# Fitting an antibody to a Bacillaceae HPr domain

A lone phenylalanine, in a loop just past a glutamine-rich helix, is the only aromatic residue in this binding site. The target is an HPr domain-containing protein from Bacillaceae, and the binder is an antibody Fv.

Target: MVLKTIQLNRKSGLDSRAINQLVQVTSQFESDIYLTYNGHKVNCKSIMGVLSLAIPNNAEISLEASGSDDREALKQLIETIETLN

Starting design: VH: DVQLQESGPSLVKPSQTLSLTCSVTGDSIDDSKWSWIRKFPGNRLEYMGFVRSSGRIGYNPSLKSRISITRDTSKNQYYLDLNSVTTEDTATYYCANGILSYWGQGTLVTVSA VL: DIVLTQSPATLSVTPGNSVSLSCRASQSVGLMLHWYQQKSHESPRLLIKYANLRVSGIPSRFSGSGSGTDFTLSINSVETEDFGMYFCQQSFKDHSTFGGGTKLEIK

In silico complex, binder last:
């Protein structure tokens, strides 16, 4: 299992398109992947789950991954999120 | 920064095996996806295949009977073997990370009798 | 195979003018479409990932749009350093594919 805390920056959005991009990235991996914001943890492979967090710009989030490809998954997720910022 | 460098022969005879090495610095090969791509004369790019951190591989179906991609984590290297080459395999070969943001400089391999 | 068709094959432009390059997929690739530039004697350079996300260090005159099957790379006010080959690539399937490329050349 690997865990990373990320500070989001304001950019063009965490709208439904950005969340769909993130979910498409996470769906490539076998690992279980979770996103935590403000004490609430959701499956990062679920569009509705991530939408339910209503994550504002400049939020602090945590990502965790567990499985055979967990380090690769987390690395690619972080890179994707950095591009969204 | 991540750096990738291809190495291997520049000339291979038909029917032989083309073997290339990609040496990676600035990242660990066992926590990323790593790919091989080639560029033919005439500027056509072909994705050849990958190896993931789990060891899972994926090959271009047109090459599947001839291609092998392997890695050695202790050397931080991954490899391409392409069997039974013909002159149609003459190309510049690139190694790249899985998001294709870092590429090696490329190595020209000519297949000629 | 997912076939990516790029058009036009060659695009002649006077520096300072703007251009759009097309990439069309034979089936939907969602947002998993990426754009590369390749100049003579250089390795490909990633410009845009996931249809519209510009990579750090890429000039703002480059932008991408589209989803599904129809994608566009736009270059506003082309500069002389922009001439070269442009490729699209889909990563929707494990068997990734590239388009045939568009050559951007001086008019």
């Amino acid at each position: 299992m690997v865990l990373k805390t990320i500070q989001l920056n304001r950019k063009s959005g965490l709208d439904s398109r950005a969340i769909n991009q993130l979910v498409q990235v996470t769906s490539q991996f076998e690992s279980d992947i979770y996103l935590t914001y403000n004490g609430h943890k959701v499956n990062c492979k679920s569009i509705m789950g991530v939408l339910s967090l209503a994550i504002p710009n400049n939020a602090e989030i945590s990502l965790e991954a567990s499985g055979s490809d967990d380090r690769e998954a987390l690395k690619q997720l972080i890179e994707t999120i950095e591009t969204l910022n | 920064d991540v750096q990738l460098q291809e190495s291997g022969p520049s000339l291979v005879k038909p029917s032989q095996t083309l073997s290339l090495t990609c040496s990676v610095t600035g990242d660990s090969i066992d926590d990323s996806k790593w790919s091989w791509i080639r560029k033919f004369p005439g500027n056509r790019l072909e994705y050849m295949g990958f190896v993931r951190s789990s060891g899972r591989i994926g090959y271009n179906p047109s090459l599947k009977s001839r291609i092998s991609i392997t890695r050695d984590t202790s050397k931080n290297q991954y490899y391409l073997d392409l069997n039974s080459v013909t002159t149609e395999d003459t190309a510049t070969y690139y190694c790249a990370n899985g998001i294709l943001s870092y590429w090696g400089q490329g190595t020209l391999v000519t297949v000629s009798a | 195979d997912i076939v990516l068709t790029q058009s036009p094959a060659t695009l002649s432009v006077t520096p300072g003018n703007s251009v759009s390059l097309s990439c069309r997929a034979s089936q939907s690739v969602g947002l998993m479409l990426h754009w590369y530039q390749q100049k003579s004697h250089e390795s490909p350079r990633l410009l845009i990932k996931y249809a519209n996300l510009r990579v750090s260090g890429i000039p703002s005159r480059f932008s991408g749009s589209g989803s599904g099957t129809d994608f566009t790379l736009s270059i506003n006010s082309v500069e002389t350093e922009d001439f070269g080959m442009y490729f699209c690539q889909q990563s929707f399937k494990d068997h990734s594919t590239f388009g045939g490329g568009t050559k951007l050349e001086i008019k």

Every structure and outcome here is computed, so however believable an effect looks, it has not been measured. H: and L: mark the binder's heavy and light chains, each numbered sequentially, and unprefixed residues belong to the target.

At the start, the light chain lies across two helices, one carrying Q21, Q24 and Q28, the other Q76, T83 and L84. The heavy chain reaches E72 and K75. Each design is built on the current lead and compared with it.

## L:L31Y

What does tyrosine do in place of this CDR-L1 leucine?

Prediction: It binds far better and becomes the lead. Leucine rests against R17 and Q21. Tyrosine keeps both, adds N20 and Q24, and hydrogen-bonds to Q24 through its backbone. A broad ring probably suits this stretch of long polar side chains.

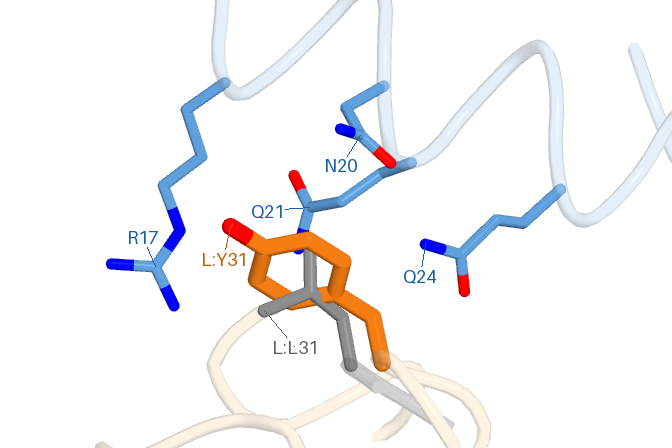
L:L31Y beside R17, N20, Q21 and Q24, with the old side chain gray, the new one orange and target residues blue. Throughout, dashed lines are the polar contacts of just the one model drawn; the text follows the consensus of the predictions, so the two can differ.

## L:Y31L/L:F92K

What if leucine returns while CDR-L3 gains a lysine?

Prediction: The pair scores below the lead. Leucine lacks tyrosine's R17 contact and Q24 hydrogen bond. Neither residue at L:92 steadily touches the target, so the lost ring is the likelier cause.

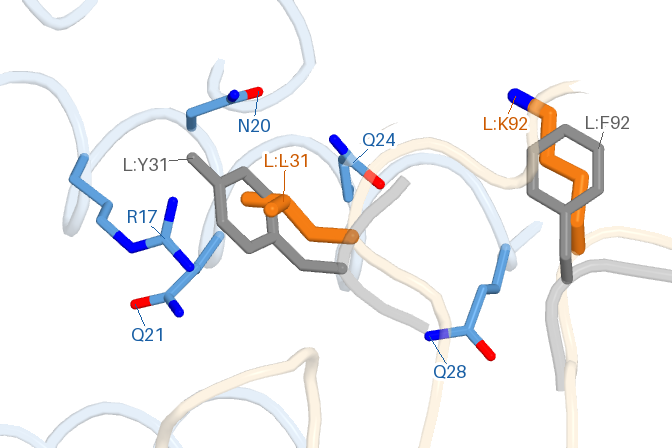
L:Y31L/L:F92K with R17, N20, Q21, Q24 and Q28.

## H:S32M/L:V29P/L:Y31R

How do methionine in CDR-H1 and proline and arginine in CDR-L1 fare?

Prediction: Binding weakens sharply, and no reliable pose emerges. The old serine and valine only graze the target, but the tyrosine is well seated. Arginine might be repelled by R17, or proline might distort the loop.

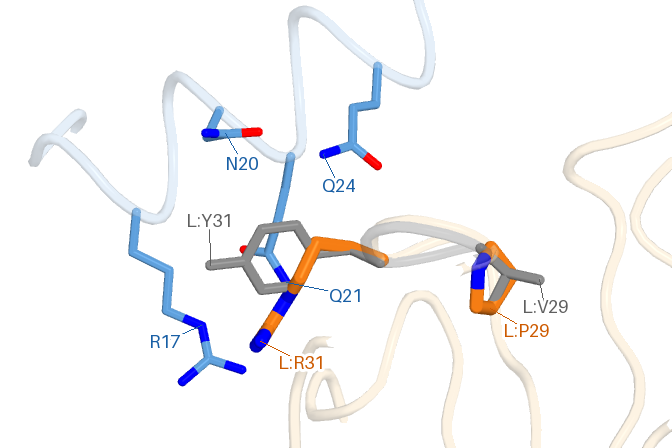
L:Y31R/L:V29P overlaid on the earlier pose, near R17, Q21 and Q24.

## H:D31S/L:M32N/L:F92D

What follows from serine in CDR-H1, asparagine in CDR-L1 and aspartate in CDR-L3?

Prediction: This design binds worse. H:31 gives up its contact with R71, and L:32 trades packing against Q24 and Q28 for a hydrogen bond to Q28. L:92 stays out of contact, while the heavy chain loses salt bridges to E72 and K75 and gains one to E30. No single swap can be blamed.

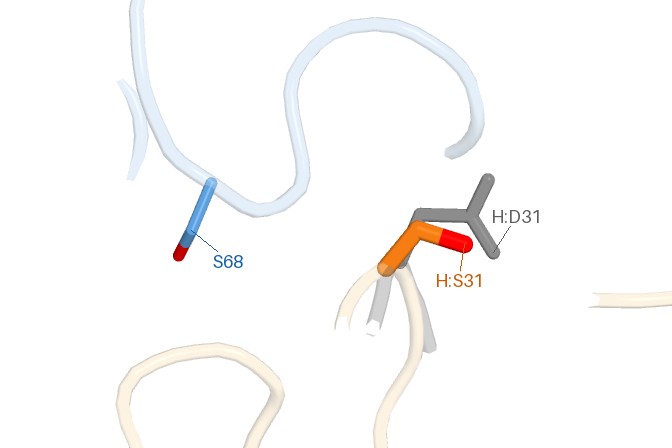
H:D31S near S68, with the old binder overlaid on the new pose.

## H:S54Y/L:R54A

How about tyrosine in CDR-H2 and alanine in CDR-L2?

Prediction: They score far below the lead, with no dependable pose. H:S54 sits against S68, where a ring may not fit. L:R54 only brushes T83, though it could support its own loop.

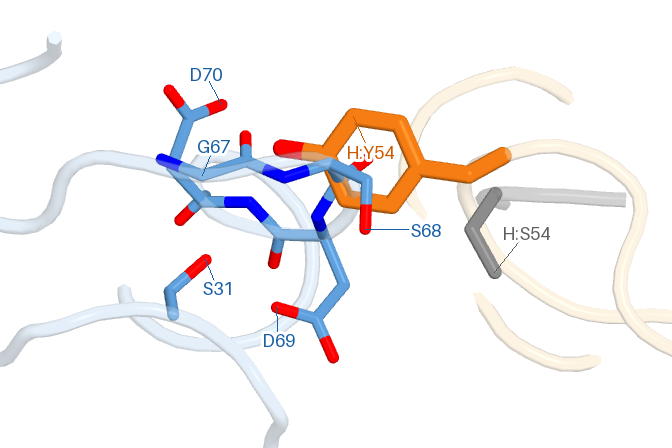
H:S54Y overlaid on the earlier pose, near G67, S68 and D69.

## H:R56H

Can histidine stand in for this CDR-H2 arginine?

Prediction: The swap greatly weakens binding. Arginine just reaches E30, and histidine has no lasting contact. H:S53 also loses its packing on E72, and L:Y31 on R17. A long, positive side chain may matter near this acidic loop, even at a distance.

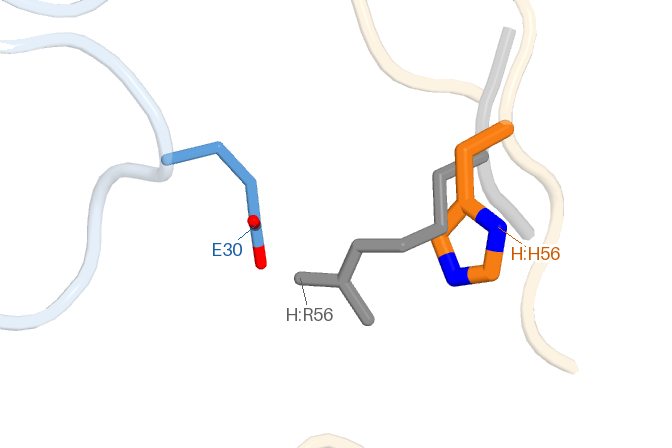
H:R56H near E30.

## H:S32V/L:Y31D/L:M32S

What happens with valine in CDR-H1 and two small polar residues in CDR-L1?

Prediction: The design binds much worse and finds no convincing pose. H:S32 contributes little contact, but shrinking both light-chain residues plausibly strips away the cover over Q21, Q24 and Q28.

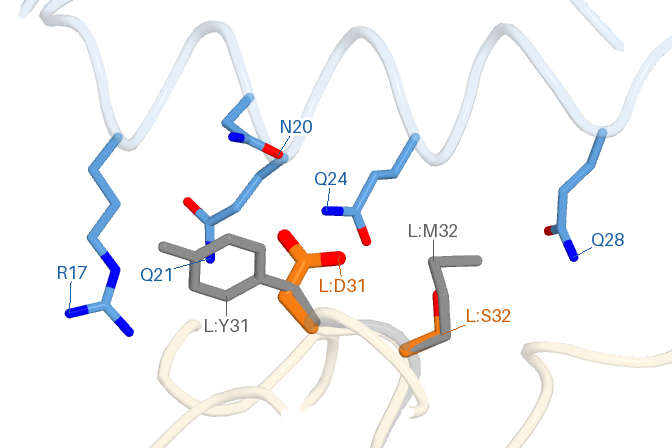
L:Y31D/L:M32S overlaid on the earlier pose, near Q21, Q24 and Q28.

## L:M32L/L:K49H

What do leucine in CDR-L1 and histidine in the adjoining framework bring?

Prediction: Together they strengthen binding, and both carry forward. Leucine keeps methionine's contacts with Q24 and Q28, using a less flexible side chain. Histidine replaces lysine's packing on T83 with a hydrogen bond to Q76. Meanwhile the heavy chain trades its E72 and K75 salt bridges for contacts with Q28, E30 and S68. The credit cannot be split.

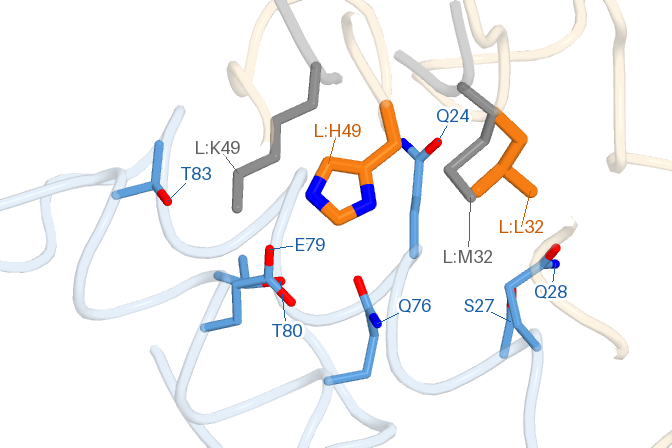
L:M32L/L:K49H with Q24, Q28, Q76 and T83.

## L:N52Q

Does one extra methylene in CDR-L2 matter?

Prediction: Glutamine scores far below asparagine. Its hydrogen bond goes to R17 instead of Q21, and the heavy chain slips from E30 and S68 toward E72 and K75. The longer reach may pull the binder out of register.

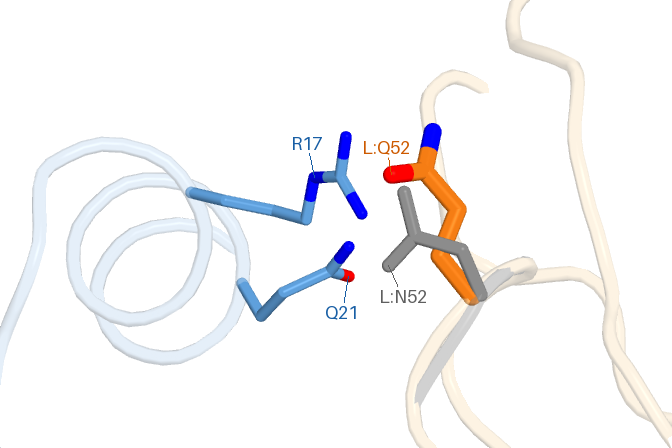
L:N52Q with R17 and Q21, the old binder overlaid on the new pose.

## H:D30G/L:Y50W

What comes of glycine in CDR-H1 and tryptophan in CDR-L2?

Prediction: Binding is much weaker, and the pose is uncertain. H:D30 merely skims S68, whereas L:Y50 spans both helices, touching V25, Q28 and Q76. That makes the ring swap the stronger suspect.

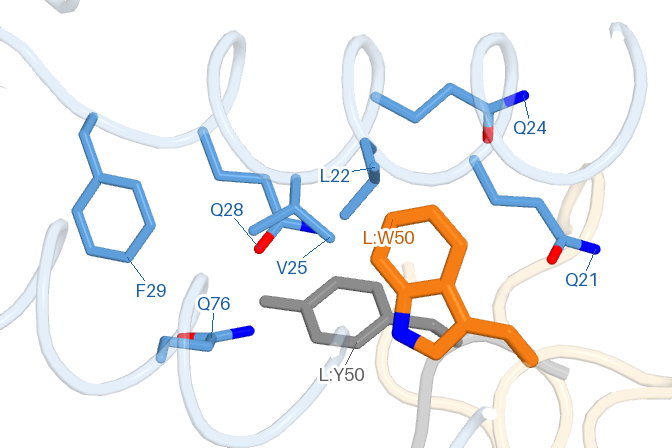
L:Y50W among Q21, V25, Q28 and Q76.

## L:Y50W

And tryptophan by itself?

Prediction: It also binds far worse, again without a trustworthy pose. The glycine is therefore not needed for the drop. In this lead, the larger ring may not settle between the helices with its present neighbors.

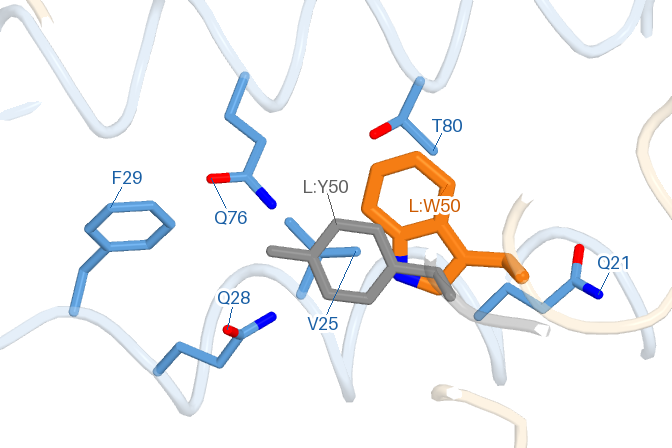
L:Y50W near V25, Q28, F29 and Q76.

## L:F92K

What does the CDR-L3 lysine do alone?

Prediction: Binding is essentially unchanged, and the lead stays. Neither side chain holds a target contact, although CDR-H2 rearranges somewhat. This supports blaming the earlier L:Y31L/L:F92K loss on the missing tyrosine.

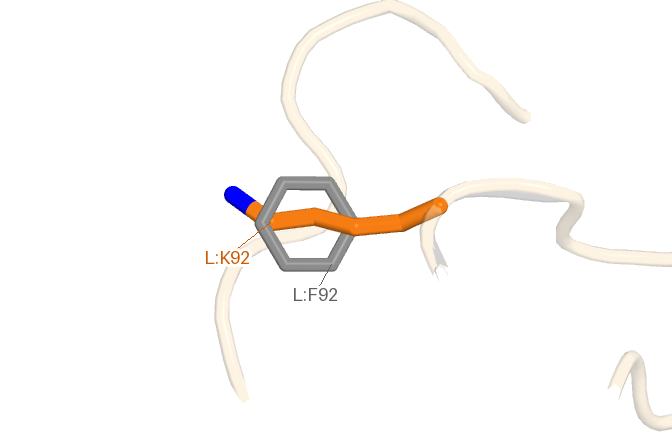
L:F92K, with no target residue close enough to draw.

## L:L53M

Is methionine equivalent to this CDR-L2 leucine?

Prediction: It weakens binding considerably. Leucine touches Q21, T80, T83 and L84, while methionine keeps only Q21 and L84. The pose shifts, and H:R52 leaves E30 for E72. A branched side chain seems to fill this partly nonpolar patch better.

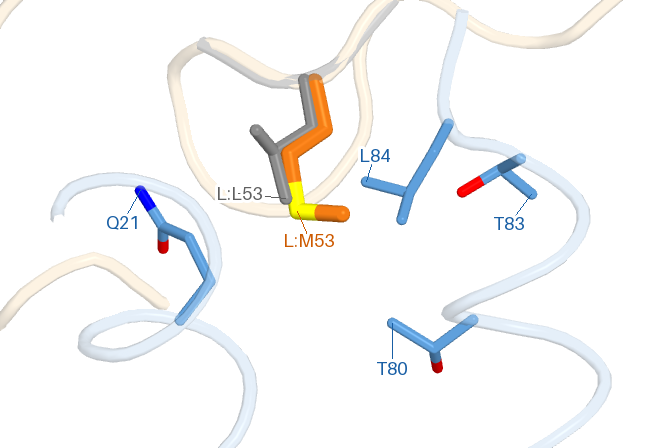
L:L53M with Q21, T80, T83 and L84, the old binder overlaid on the new pose.

## H:D30S/H:S53F

How do serine in CDR-H1 and phenylalanine in CDR-H2 compare with the lead?

Prediction: They score far below it and yield no credible pose. H:D30 is peripheral, but H:S53 hydrogen-bonds to S68 and the backbone of S68 and D69. Phenylalanine has no hydroxyl and probably crowds that loop.

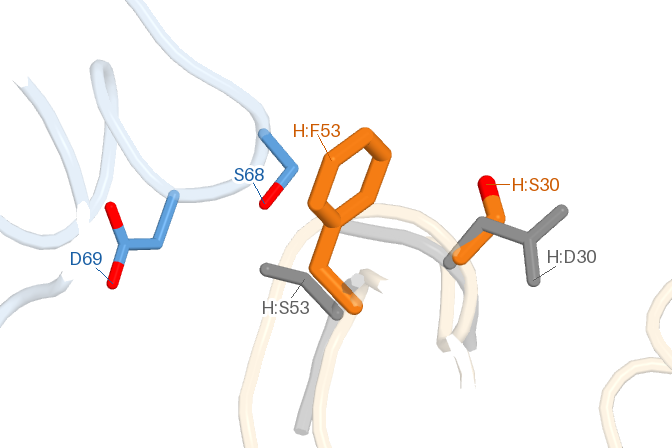
H:S53F/H:D30S overlaid on the earlier pose, near S68 and D69.

## H:S32Y/L:H49K/L:Y50W

What if CDR-H1 gains tyrosine, the framework lysine returns and CDR-L2 takes tryptophan?

Prediction: The trio binds better, and all three swaps enter the lead. Where serine grazes E72, H:Y32 lies against F29, D69 and E72. L:K49 keeps the Q76 hydrogen bond and adds a salt bridge to E79. L:W50 retains Q21, V25 and Q28 but loses Q76.

Tryptophan alone scores poorly, so its effect evidently depends on context. Which companion makes the difference is unresolved.

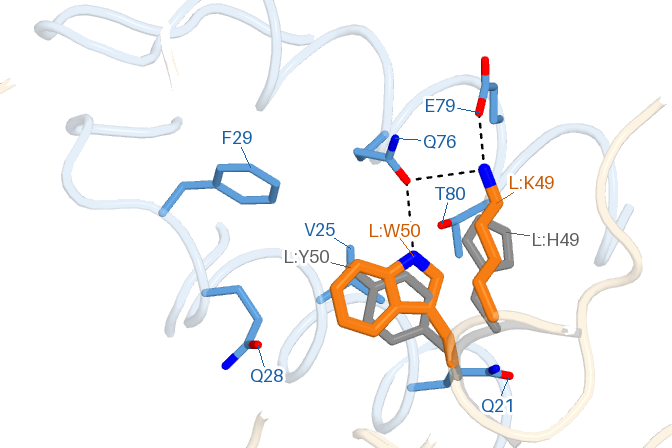
L:Y50W/L:H49K with V25, Q28, Q76 and E79.

## L:K49R/L:N52S

What about arginine in the framework and serine in CDR-L2?

Prediction: This pair binds worse. Arginine keeps the E79 salt bridge but loses the Q76 hydrogen bond, while serine still bonds to Q21. H:D27 also moves near the like-charged E72. Either the lost bond or the repulsion could contribute.

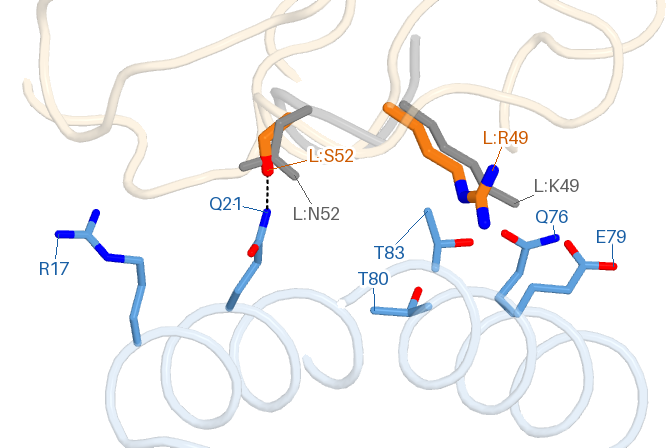
L:K49R/L:N52S with Q21, Q76 and E79.

## H:S54N/L:K49R

How does that arginine fare alongside asparagine in CDR-H2?

Prediction: Binding weakens markedly. H:54 keeps its hydrogen bond to E30, but arginine now only skirts Q76, E79 and T83, and L:W50 loses Q28. Positive charge alone seems insufficient at L:49, though the asparagine may share the blame.

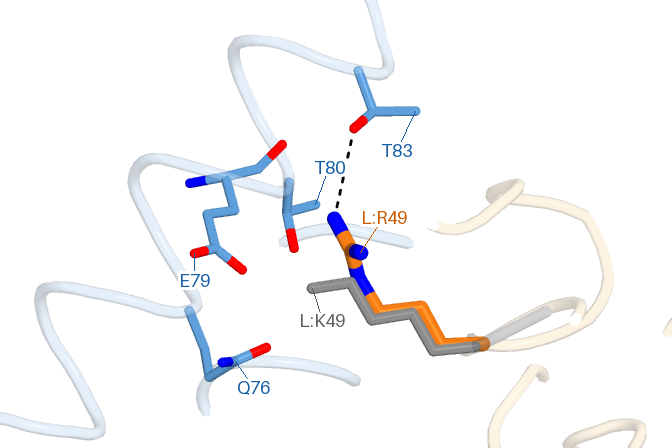
L:K49R near Q76, E79 and T83.

## H:S54Y/L:K49N

What do tyrosine in CDR-H2 and asparagine in the framework do?

Prediction: The design scores far below the lead. Tyrosine drops the E30 hydrogen bond and just brushes R71. Asparagine bonds to T83 instead of Q76 and E79. The pose shifts, taking H:Y32 off F29 and D69, and either swap could be responsible.

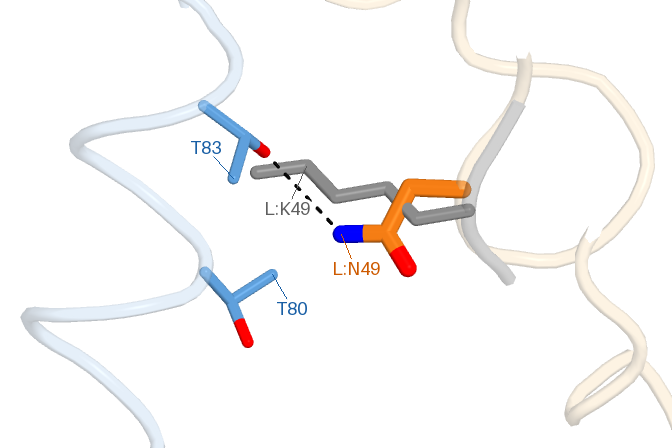
L:K49N near T80 and T83, with the old binder overlaid on the new pose.

## The final design

The best design carries H:S32Y/L:L31Y/L:M32L/L:Y50W, with lysine restored at L:49. It is predicted to bind far better than the start, with a confidently modelled interface.

Final design: VH: DVQLQESGPSLVKPSQTLSLTCSVTGDSIDDYKWSWIRKFPGNRLEYMGFVRSSGRIGYNPSLKSRISITRDTSKNQYYLDLNSVTTEDTATYYCANGILSYWGQGTLVTVSA VL: DIVLTQSPATLSVTPGNSVSLSCRASQSVGYLLHWYQQKSHESPRLLIKWANLRVSGIPSRFSGSGSGTDFTLSINSVETEDFGMYFCQQSFKDHSTFGGGTKLEIK

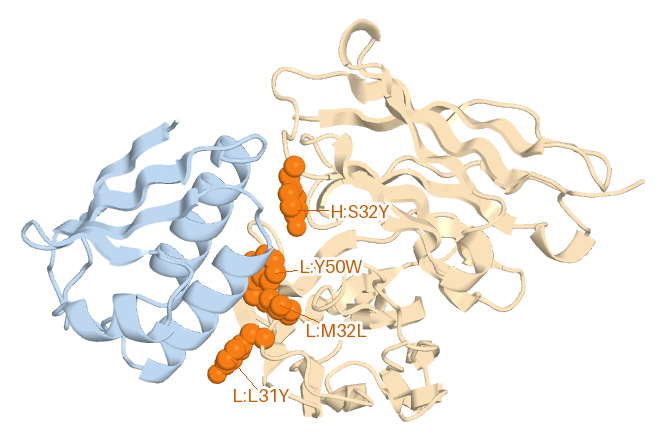
The final complex, with the target pale blue, the binder pale orange and side chains that differ from the start as orange spheres.

## What this target wants

Along the glutamine-rich helix, the predictions favor broad or nonpolar side chains: tyrosine at L:31, the clearest single gain, and leucine at L:32. L:50 takes an aromatic against V25 and Q28, with tryptophan favored only alongside H:Y32 and L:K49. A short asparagine at L:52 reaches Q21.

On the other helix, they favor branched leucine at L:53 against T80, T83 and L84, and lysine at L:49 between Q76 and E79. Around the acidic loops, the preferred design has tyrosine at H:32 against F29, arginines at H:52 and H:56 facing E30, and small serines at H:53 and H:54.

The predictions argue against lengthening L:52, putting methionine at L:53 or histidine at H:56. From combined swaps, they also caution against charge at L:31, small polar residues at L:32, arginine or asparagine at L:49, and rings at H:53 or H:54.